Student: The target is an HTH HARE-type domain-containing protein from Mycoplasmatota.

Target sequence: MTTKTMLDIAIATVSQDPSKEYSFYDIFDKVEEELKDSWVEKFVTPTTTYDKIRETKMGELHRLLTVDKRFEWVPAQNKWVARNI

Starting minibinder: SSGLSEEEMERYAAIALEGFLEVLKEPNWQKLSMDEAQKFLNEVMKKYKLTESEKILIDFVAMMLFDRQKRQGGKKSAEEFFNILVEFAAQQ

In silico complex, binder last:
């Protein structure tokens, strides 16, 4: 209830305006904004930089967008929209 | 039975690299937003007959490289480009 997942944030982002198309980075910027402090606390070490963790998290978001039915790719614009289920 | 063959990885890397390099030709590329950079990438990808999944992958890799270039200012972006694709393919 008090902890949002990457998936929760991504869905909320694409759902806030159903007529708008969102780039990968529109979505990722929101995810990063909300979760960065948690990522730094949990995953950054003396040998693992934030930039490396951030790229890992971008890969995780990419996978979520491609496998979750609530996201639809818009080929003409290379953007994502909410899919009405 | 891998999802990406070495030949496929080389093809996608070449297309994404072309798109990345097209963005860097802009004299003020460092000030481009991600959306503006993506427009240049889209023009490059139009030259190829790509499936939806191929476009999604190439777009992601090229834009990740552009993001990395803006954040780090790296000089060997093309070499890192191939490394990202290989690492991503290894996660599949």
């Amino acid at each position: 209830m008090t902890t949002k997942t990457m998936l929760d944030i991504a869905i909320a982002t694409v759902s806030q305006d159903p007529s708008k198309e969102y780039s990968f980075y529109d979505i990722f910027d929101k995810v990063e904004e909300e979760l960065k402090d948690s990522w730094v606390e949990k995953f950054v070490t003396p040998t693992t930089t934030y930039d490396k963790i951030r790229e890992t998290k971008m890969g995780e978001l990419h996978r979520l967008l491609t496998v979750d039915k609530r996201f639809e790719w818009v080929p003409a614009q290379n953007k994502w929209v909410a899919r009405n289920i | 039975s891998s999802g990406l063959s070495e030949e496929e990885m080389e093809r996608y890397a070449a297309i994404a690299l072309e798109g990345f390099l097209e963005v860097l030709k802009e004299p003020n590329w460092q000030k481009l937003s991600m959306d503006e950079a993506q427009k240049f990438l889209n023009e490059v990808m139009k030259k190829y007959k790509l499936t939806e999944s191929e476009k999604i992958l190439i777009d992601f890799v090229a834009m990740m490289l552009f993001d990395r270039q803006k954040r780090q200012g790296g000089k060997k972006s093309a070499e890192e480009f191939f490394n990202i694709l290989v690492e991503f393919a290894a996660q599949q």

Tutor: Every structure and binding effect discussed here is computed, not measured.

Student: Binder Glu52 rests against target Trp73. How would binding shift with E52M?

Tutor: It would probably not shift. Methionine keeps that contact, though binder Asp35 loses a hydrogen bond to target Ser23. The starting design remains the current lead.

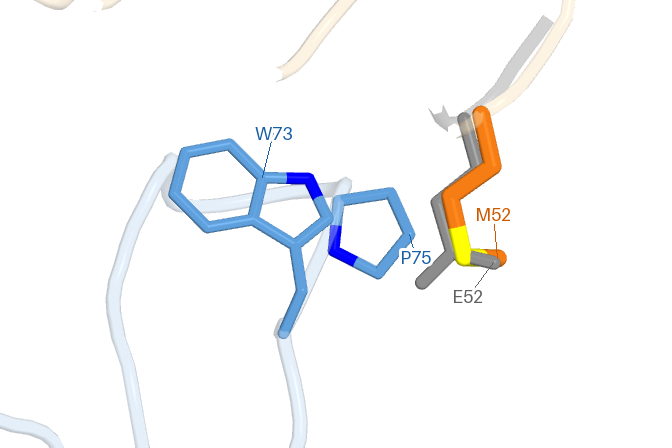
E52M beside target Trp73 and Pro75, with the old side chain gray, the new one orange and target residues blue. The close-ups each come from a single predicted structure, whose polar contacts are dashed; the text goes by what most predictions agree on, which may be fewer bonds.

Student: Binder Asp67 touches target Tyr25 and forms a salt bridge with Arg54, while binder Glu87 pairs with target Lys52. Is predicted binding gained or reduced with D67A and E87H?

Tutor: Greatly reduced, and the variant has no reliable placement on the target. Losing both acidic partners may explain it, but neither mutation can be blamed individually.

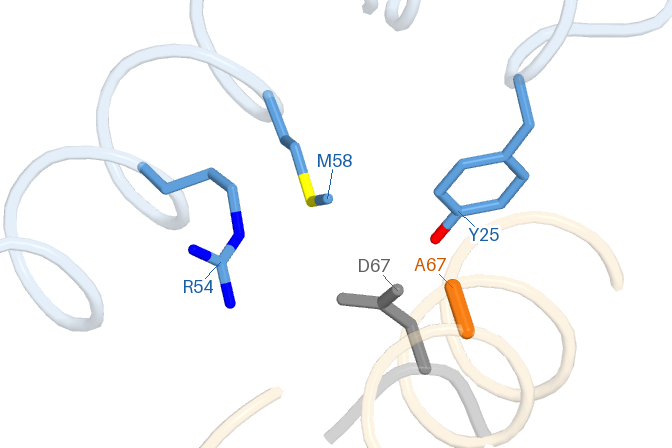
D67A with target Tyr25, Arg54 and Met58.

Student: Binder Met34 lies against target Tyr25. Is the design improved by M34F?

Tutor: It appears not; predicted binding hardly changes. Phenylalanine also meets Tyr25, so either hydrophobic side chain seems adequate, although some nearby contacts with target Ser23 and Asn78 lapse.

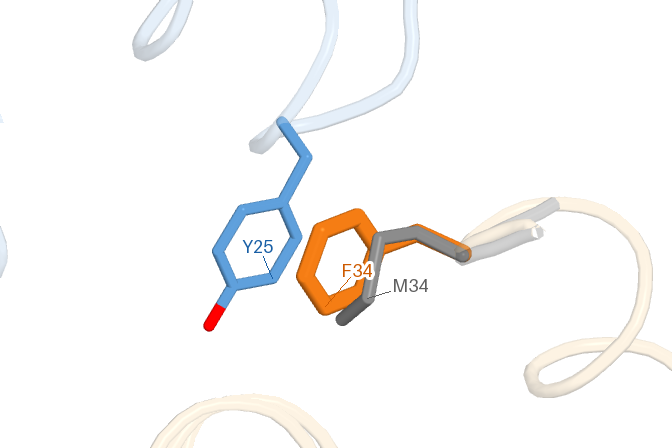
M34F beside target Tyr25.

Student: Binder Arg68 forms a salt bridge with target Glu55. Would you class predicted binding after R68K as increased, decreased or unchanged?

Tutor: Decreased. Lysine still makes the bridge and lies against Glu55, so charge alone seems insufficient. Arginine's broad guanidinium group may offer better hydrogen-bonding geometry.

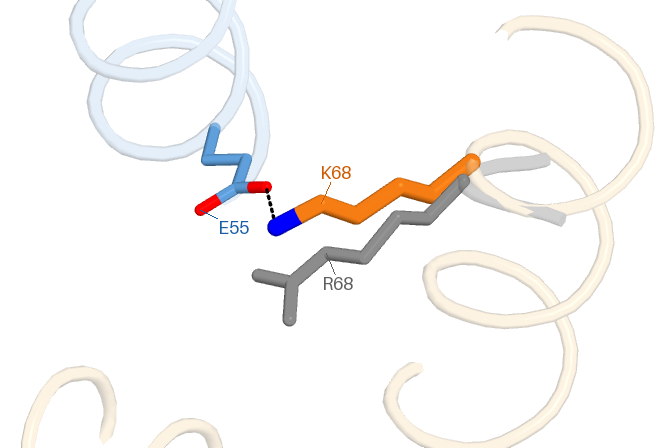
R68K beside target Glu55.

Student: Binder Phe60 sits against target Phe24, Met58 and His62. Does F60V make the binder stickier?

Tutor: No, it is predicted to be less sticky. Valine reaches Phe24 and His62 but loses Met58. It is probably too small to cover this largely hydrophobic patch, and new contacts elsewhere don't compensate.

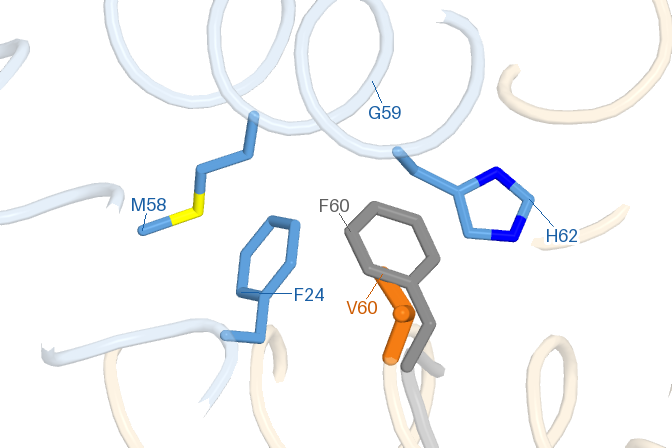
F60V among target Phe24, Met58, Gly59 and His62.

Student: Binder Arg71 pairs with target Asp51 and lies against Arg54, despite their like charges. Up, down or flat: predicted binding after R71Q?

Tutor: Down, with no trustworthy bound arrangement. Neutral glutamine would remove the repulsion but also the salt bridge, which presumably matters more.

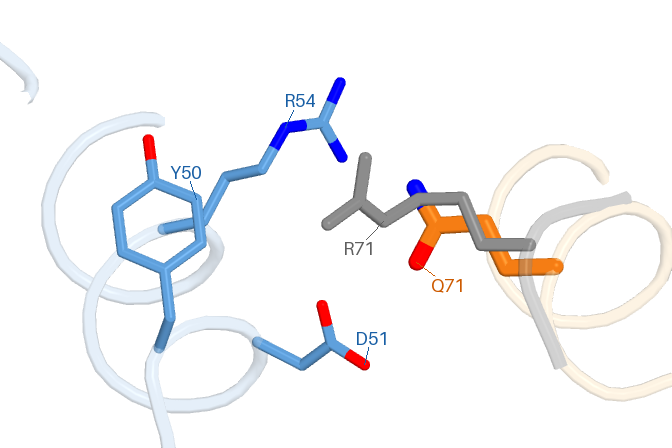
R71Q near target Tyr50, Asp51 and Arg54.

Student: Binder Glu52 touches target Trp73, and binder Gln91 has no consistent partner. How would binding shift with E52T and Q91E?

Tutor: It would probably stay about the same. Threonine keeps the Trp73 contact, binder Lys55 joins it there, and Glu91 finds no regular partner either. The starting design is still the current lead.

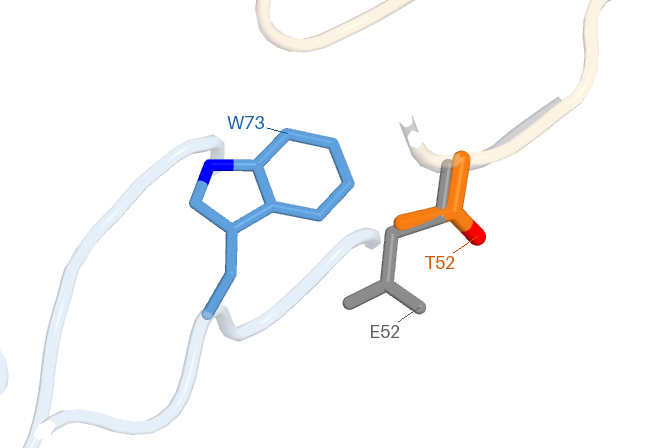
E52T beside target Trp73.

Student: Binder Gln38 touches target Asn78 and hydrogen-bonds to its backbone. Binder Ile56 rests on target Trp73 and Trp80. Is predicted binding gained or reduced with Q38E and I56Q?

Tutor: Gained, and this variant becomes the current lead. Glu38 hydrogen-bonds to Asn78, while Gln56 keeps only Trp73. Binder Met64 now meets target Glu55, and binder Gln91 reaches target Thr56 and Gly59. Binder Asn42 lets go of Asn78, and binder Asp67 of target Tyr25. The binder may be settling differently, but the credit can't be divided between the mutations.

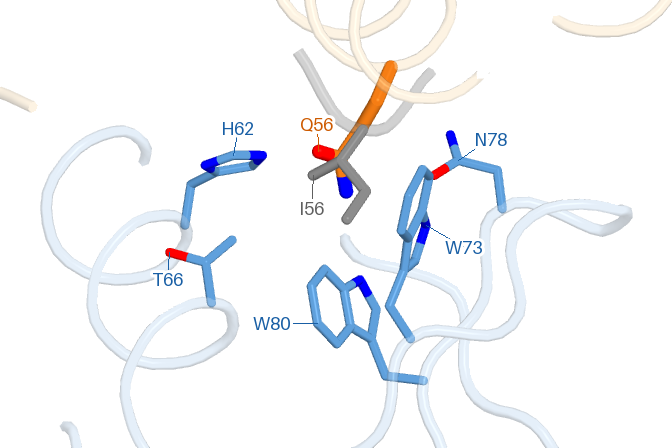
I56Q with target His62, Thr66, Trp73, Asn78 and Trp80.

Student: In the current lead, binder Glu52 touches target Trp73 and Pro75. Is this design improved by E52T alone?

Tutor: It appears not; predicted binding worsens. Threonine keeps both contacts, while binder Gln91 loses its hydrogen bond to target Thr56. The local contacts don't explain the decline. This mutation was part of a neutral pair earlier, so context may matter.

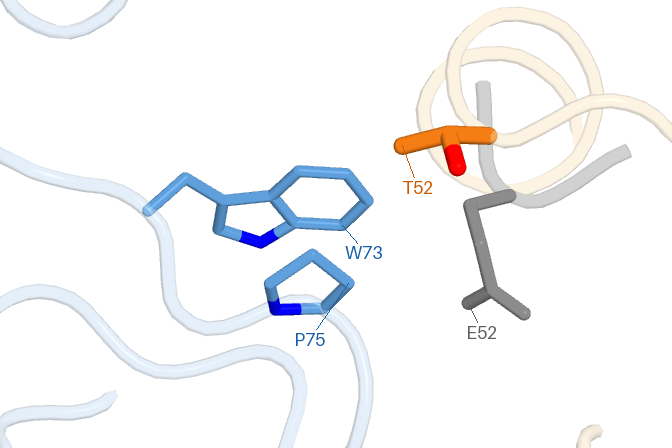
E52T beside target Trp73 and Pro75.

Student: Binder Gln91 hydrogen-bonds to the backbone of target Thr56 and touches Gly59. Binder Gln92 hydrogen-bonds with target Gly59, His62 and Arg63. How would you classify the expected effect of Q91Y with Q92E?

Tutor: Binding is decreased. Neither new residue holds a lasting contact, so the binder's tail apparently loses its grip. Glutamine's amide can both donate and accept hydrogen bonds, which may suit this stretch.

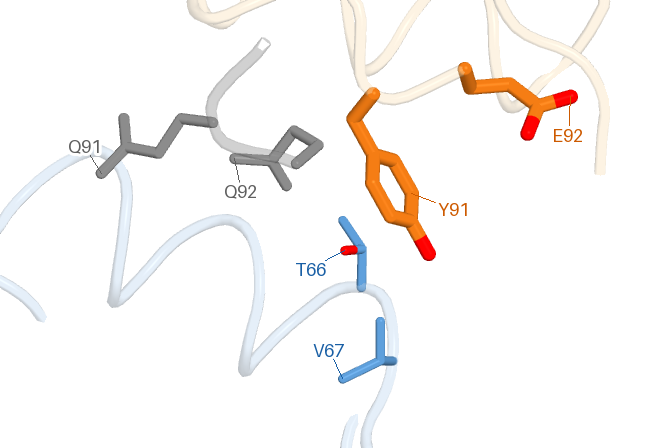
Q91Y and Q92E near target Thr66 and Val67, with the old binder superimposed on the new pose.

Student: Binder Phe88 leans on target His62. Does F88Y make the binder stickier?

Tutor: No, less sticky in the prediction. Tyrosine keeps the contact and adds a hydrogen bond to His62, but binder Gln91 loses its bond to target Thr56. Perhaps accommodating the hydroxyl nudges the binder's fourth helix. An added hydrogen bond need not be a net gain.

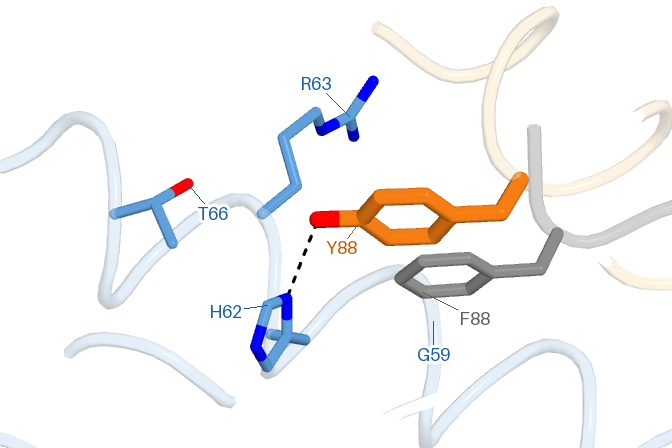
F88Y with target Gly59, His62, Arg63 and Thr66.

Student: Binder Ala89, in that same helix, has no regular contact with the target. Up, down or flat: predicted binding after A89L?

Tutor: Sharply up, giving a new current lead. Leucine has no regular target contact either. However, binder Phe88 moves from target His62 to Glu55, binder Phe60 adds target Gly59, and binder Gln91 releases target Thr56 and Gly59. The effect looks indirect: the larger hydrophobic side chain may change how the binder's helices fit together.

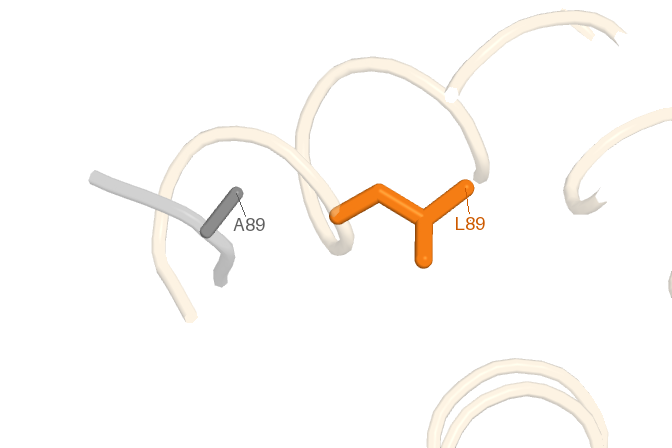
A89L, with the old binder superimposed on the new pose and no target residue near enough to draw.

Student: Binder Arg68 still pairs with target Glu55. How would binding shift with R68H?

Tutor: It would likely weaken. Histidine touches Glu55 and hydrogen-bonds to it, but the salt bridge is gone. Binder Met63 also loses target Tyr25, and binder Gln72 loses target Asp51. Together with the lysine result, this suggests the site wants both arginine's charge and its shape.

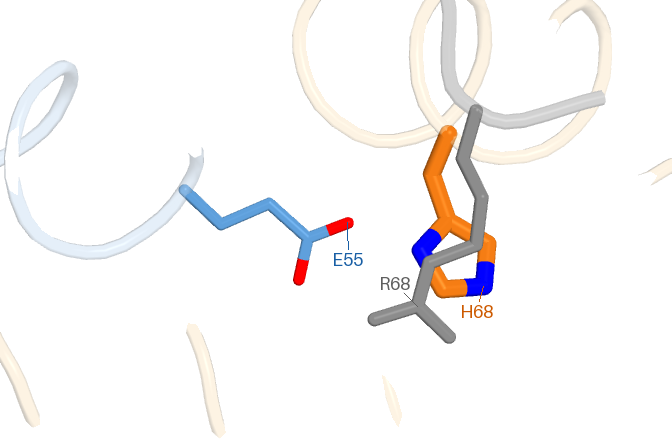
R68H beside target Glu55.

Student: Binder Phe60 now covers target Phe24, Met58, Gly59 and His62, and binder Arg68 bridges to target Glu55. Is predicted binding gained or reduced with F60K and R68V?

Tutor: Heavily reduced, with no dependable docking. Lysine would put a charge on a hydrophobic patch, and valine cannot make the salt bridge. Either or both could be responsible.

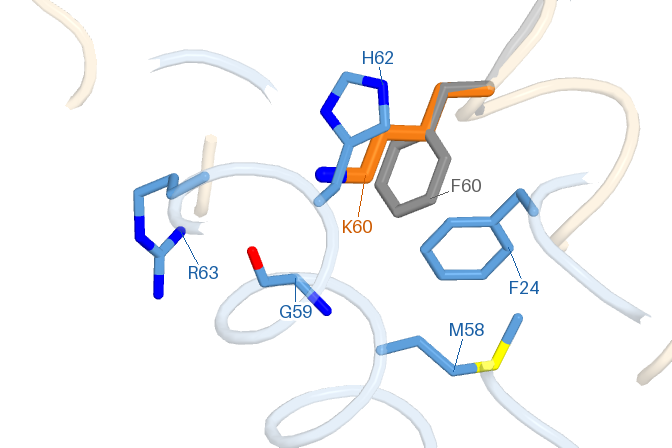
F60K with target Phe24, Met58, Gly59, His62 and Arg63, the variant overlaid on the earlier design's pose.

Student: Binder Met64 rests on target Glu55 and Met58. Binder Arg71 pairs with target Asp51 and Glu55 and lies against Arg54. Is the design improved by M64N with R71D?

Tutor: It appears not; predicted binding is far worse, and the binder's placement becomes uncertain. Aspartate would face acidic neighbors, and asparagine offers less hydrophobic surface than methionine. Their separate costs are unknown.

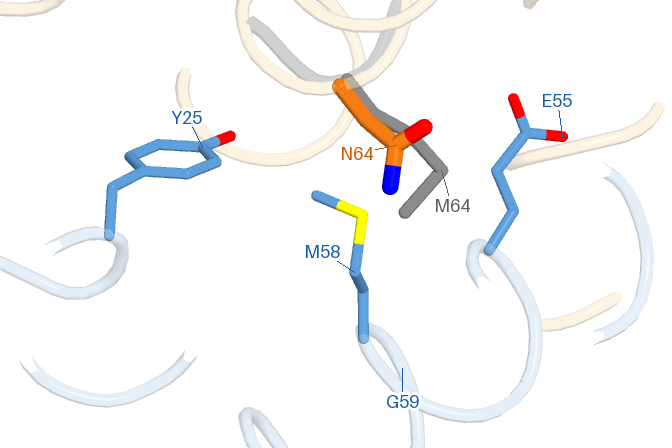
M64N with target Tyr25, Glu55, Met58 and Gly59, the variant overlaid on the earlier design's pose.

Student: Binder Asp67 forms a salt bridge with target Arg54. Is predicted binding increased, decreased or unchanged by D67S?

Tutor: Increased, so this is now the current lead. Serine hydrogen-bonds to Arg54, and binder Arg71 gains contact with target Tyr50. A small neutral side chain may satisfy Arg54 while letting Arg71 settle better. Alanine could not make that bond, though its poor result came alongside E87H.

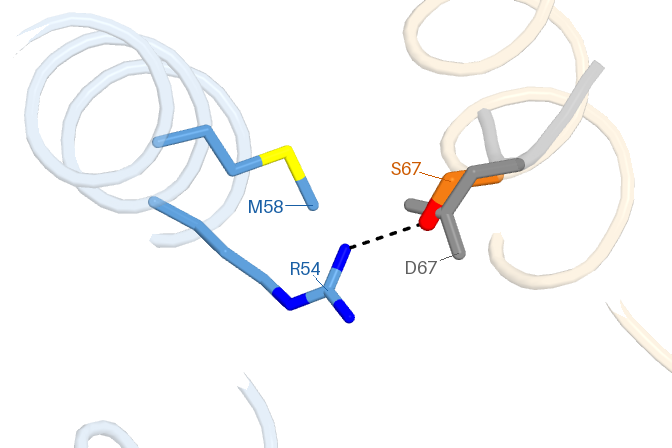
D67S beside target Arg54 and Met58.

Student: Binder Glu38 hydrogen-bonds to target Asn78. Does E38K make the binder stickier?

Tutor: No, it is predicted to be much less sticky. Lysine only grazes Asn78. Glutamate and the original glutamine can both accept a hydrogen bond, whereas lysine's side chain cannot, and its positive charge may also be unwelcome.

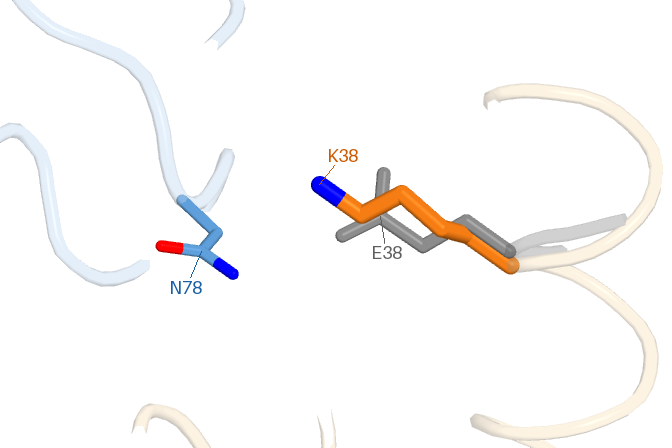
E38K beside target Asn78.

Student: Binder Arg71 now pairs with target Asp51, lies against Tyr50 and Arg54, and feels the like charges of Lys36 and Arg54. Up, down or flat: predicted binding after R71Q in this design?

Tutor: Far down. Glutamine scarcely reaches Asp51 or Arg54. As before, arginine's length and salt bridge seem to outweigh the nearby repulsion.

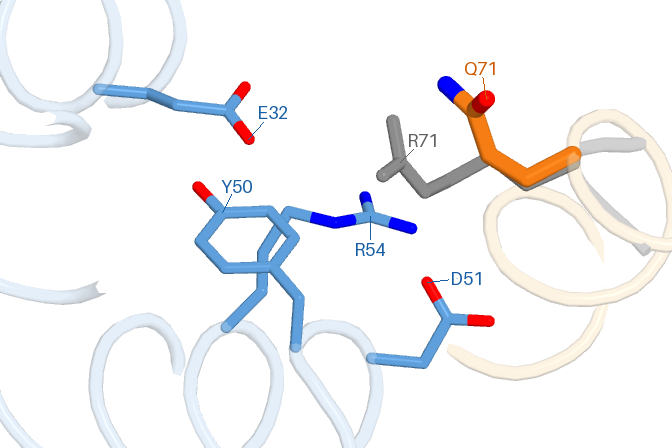
R71Q with target Glu32, Tyr50, Asp51 and Arg54.

Student: Which design comes out best overall?

Tutor: The one carrying Q38E, I56Q, A89L and D67S. It is predicted to bind far better than the start, with a confidently modelled interface.

Final sequence: SSGLSEEEMERYAAIALEGFLEVLKEPNWQKLSMDEAEKFLNEVMKKYKLTESEKQLIDFVAMMLFSRQKRQGGKKSAEEFFNILVEFLAQQ

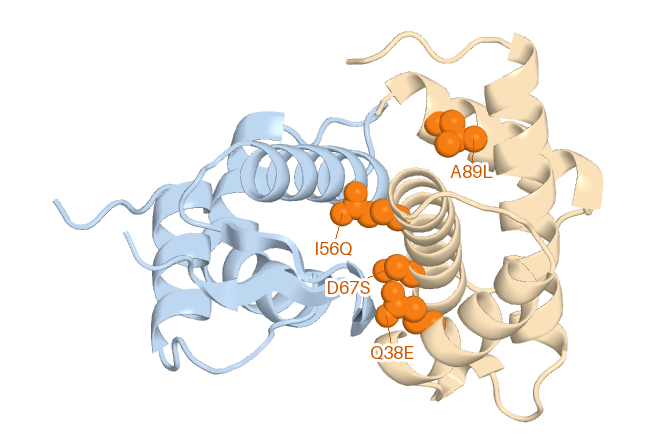
The whole final complex, with the target pale blue, the binder pale orange and side chains that differ from the start as orange spheres.

Student: What does this target want from a binder?

Tutor: The predictions favor an interface built on the binder's third helix. Phe60 supplies a large hydrophobic ring for target Phe24, Met58, Gly59 and His62, with binder Met64 alongside. Binder positions 68 and 71 want arginines, facing target Glu55 and Asp51, and position 67 does better with a small, neutral hydrogen-bonding partner for target Arg54.

Around that core, they favor a hydrogen-bond acceptor at binder position 38 for target Asn78, with Glu38 and Gln56 supported as a pair. Binder Glu52 is best kept against target Trp73, and position 34 accepts methionine or phenylalanine against target Tyr25. In the fourth helix, they prefer Phe88 to tyrosine, and Leu89 to alanine even without a direct target contact.

They argue against shrinking the binder's Phe60, replacing Arg68 or Arg71, putting lysine at position 38, or swapping both terminal glutamines for tyrosine and glutamate.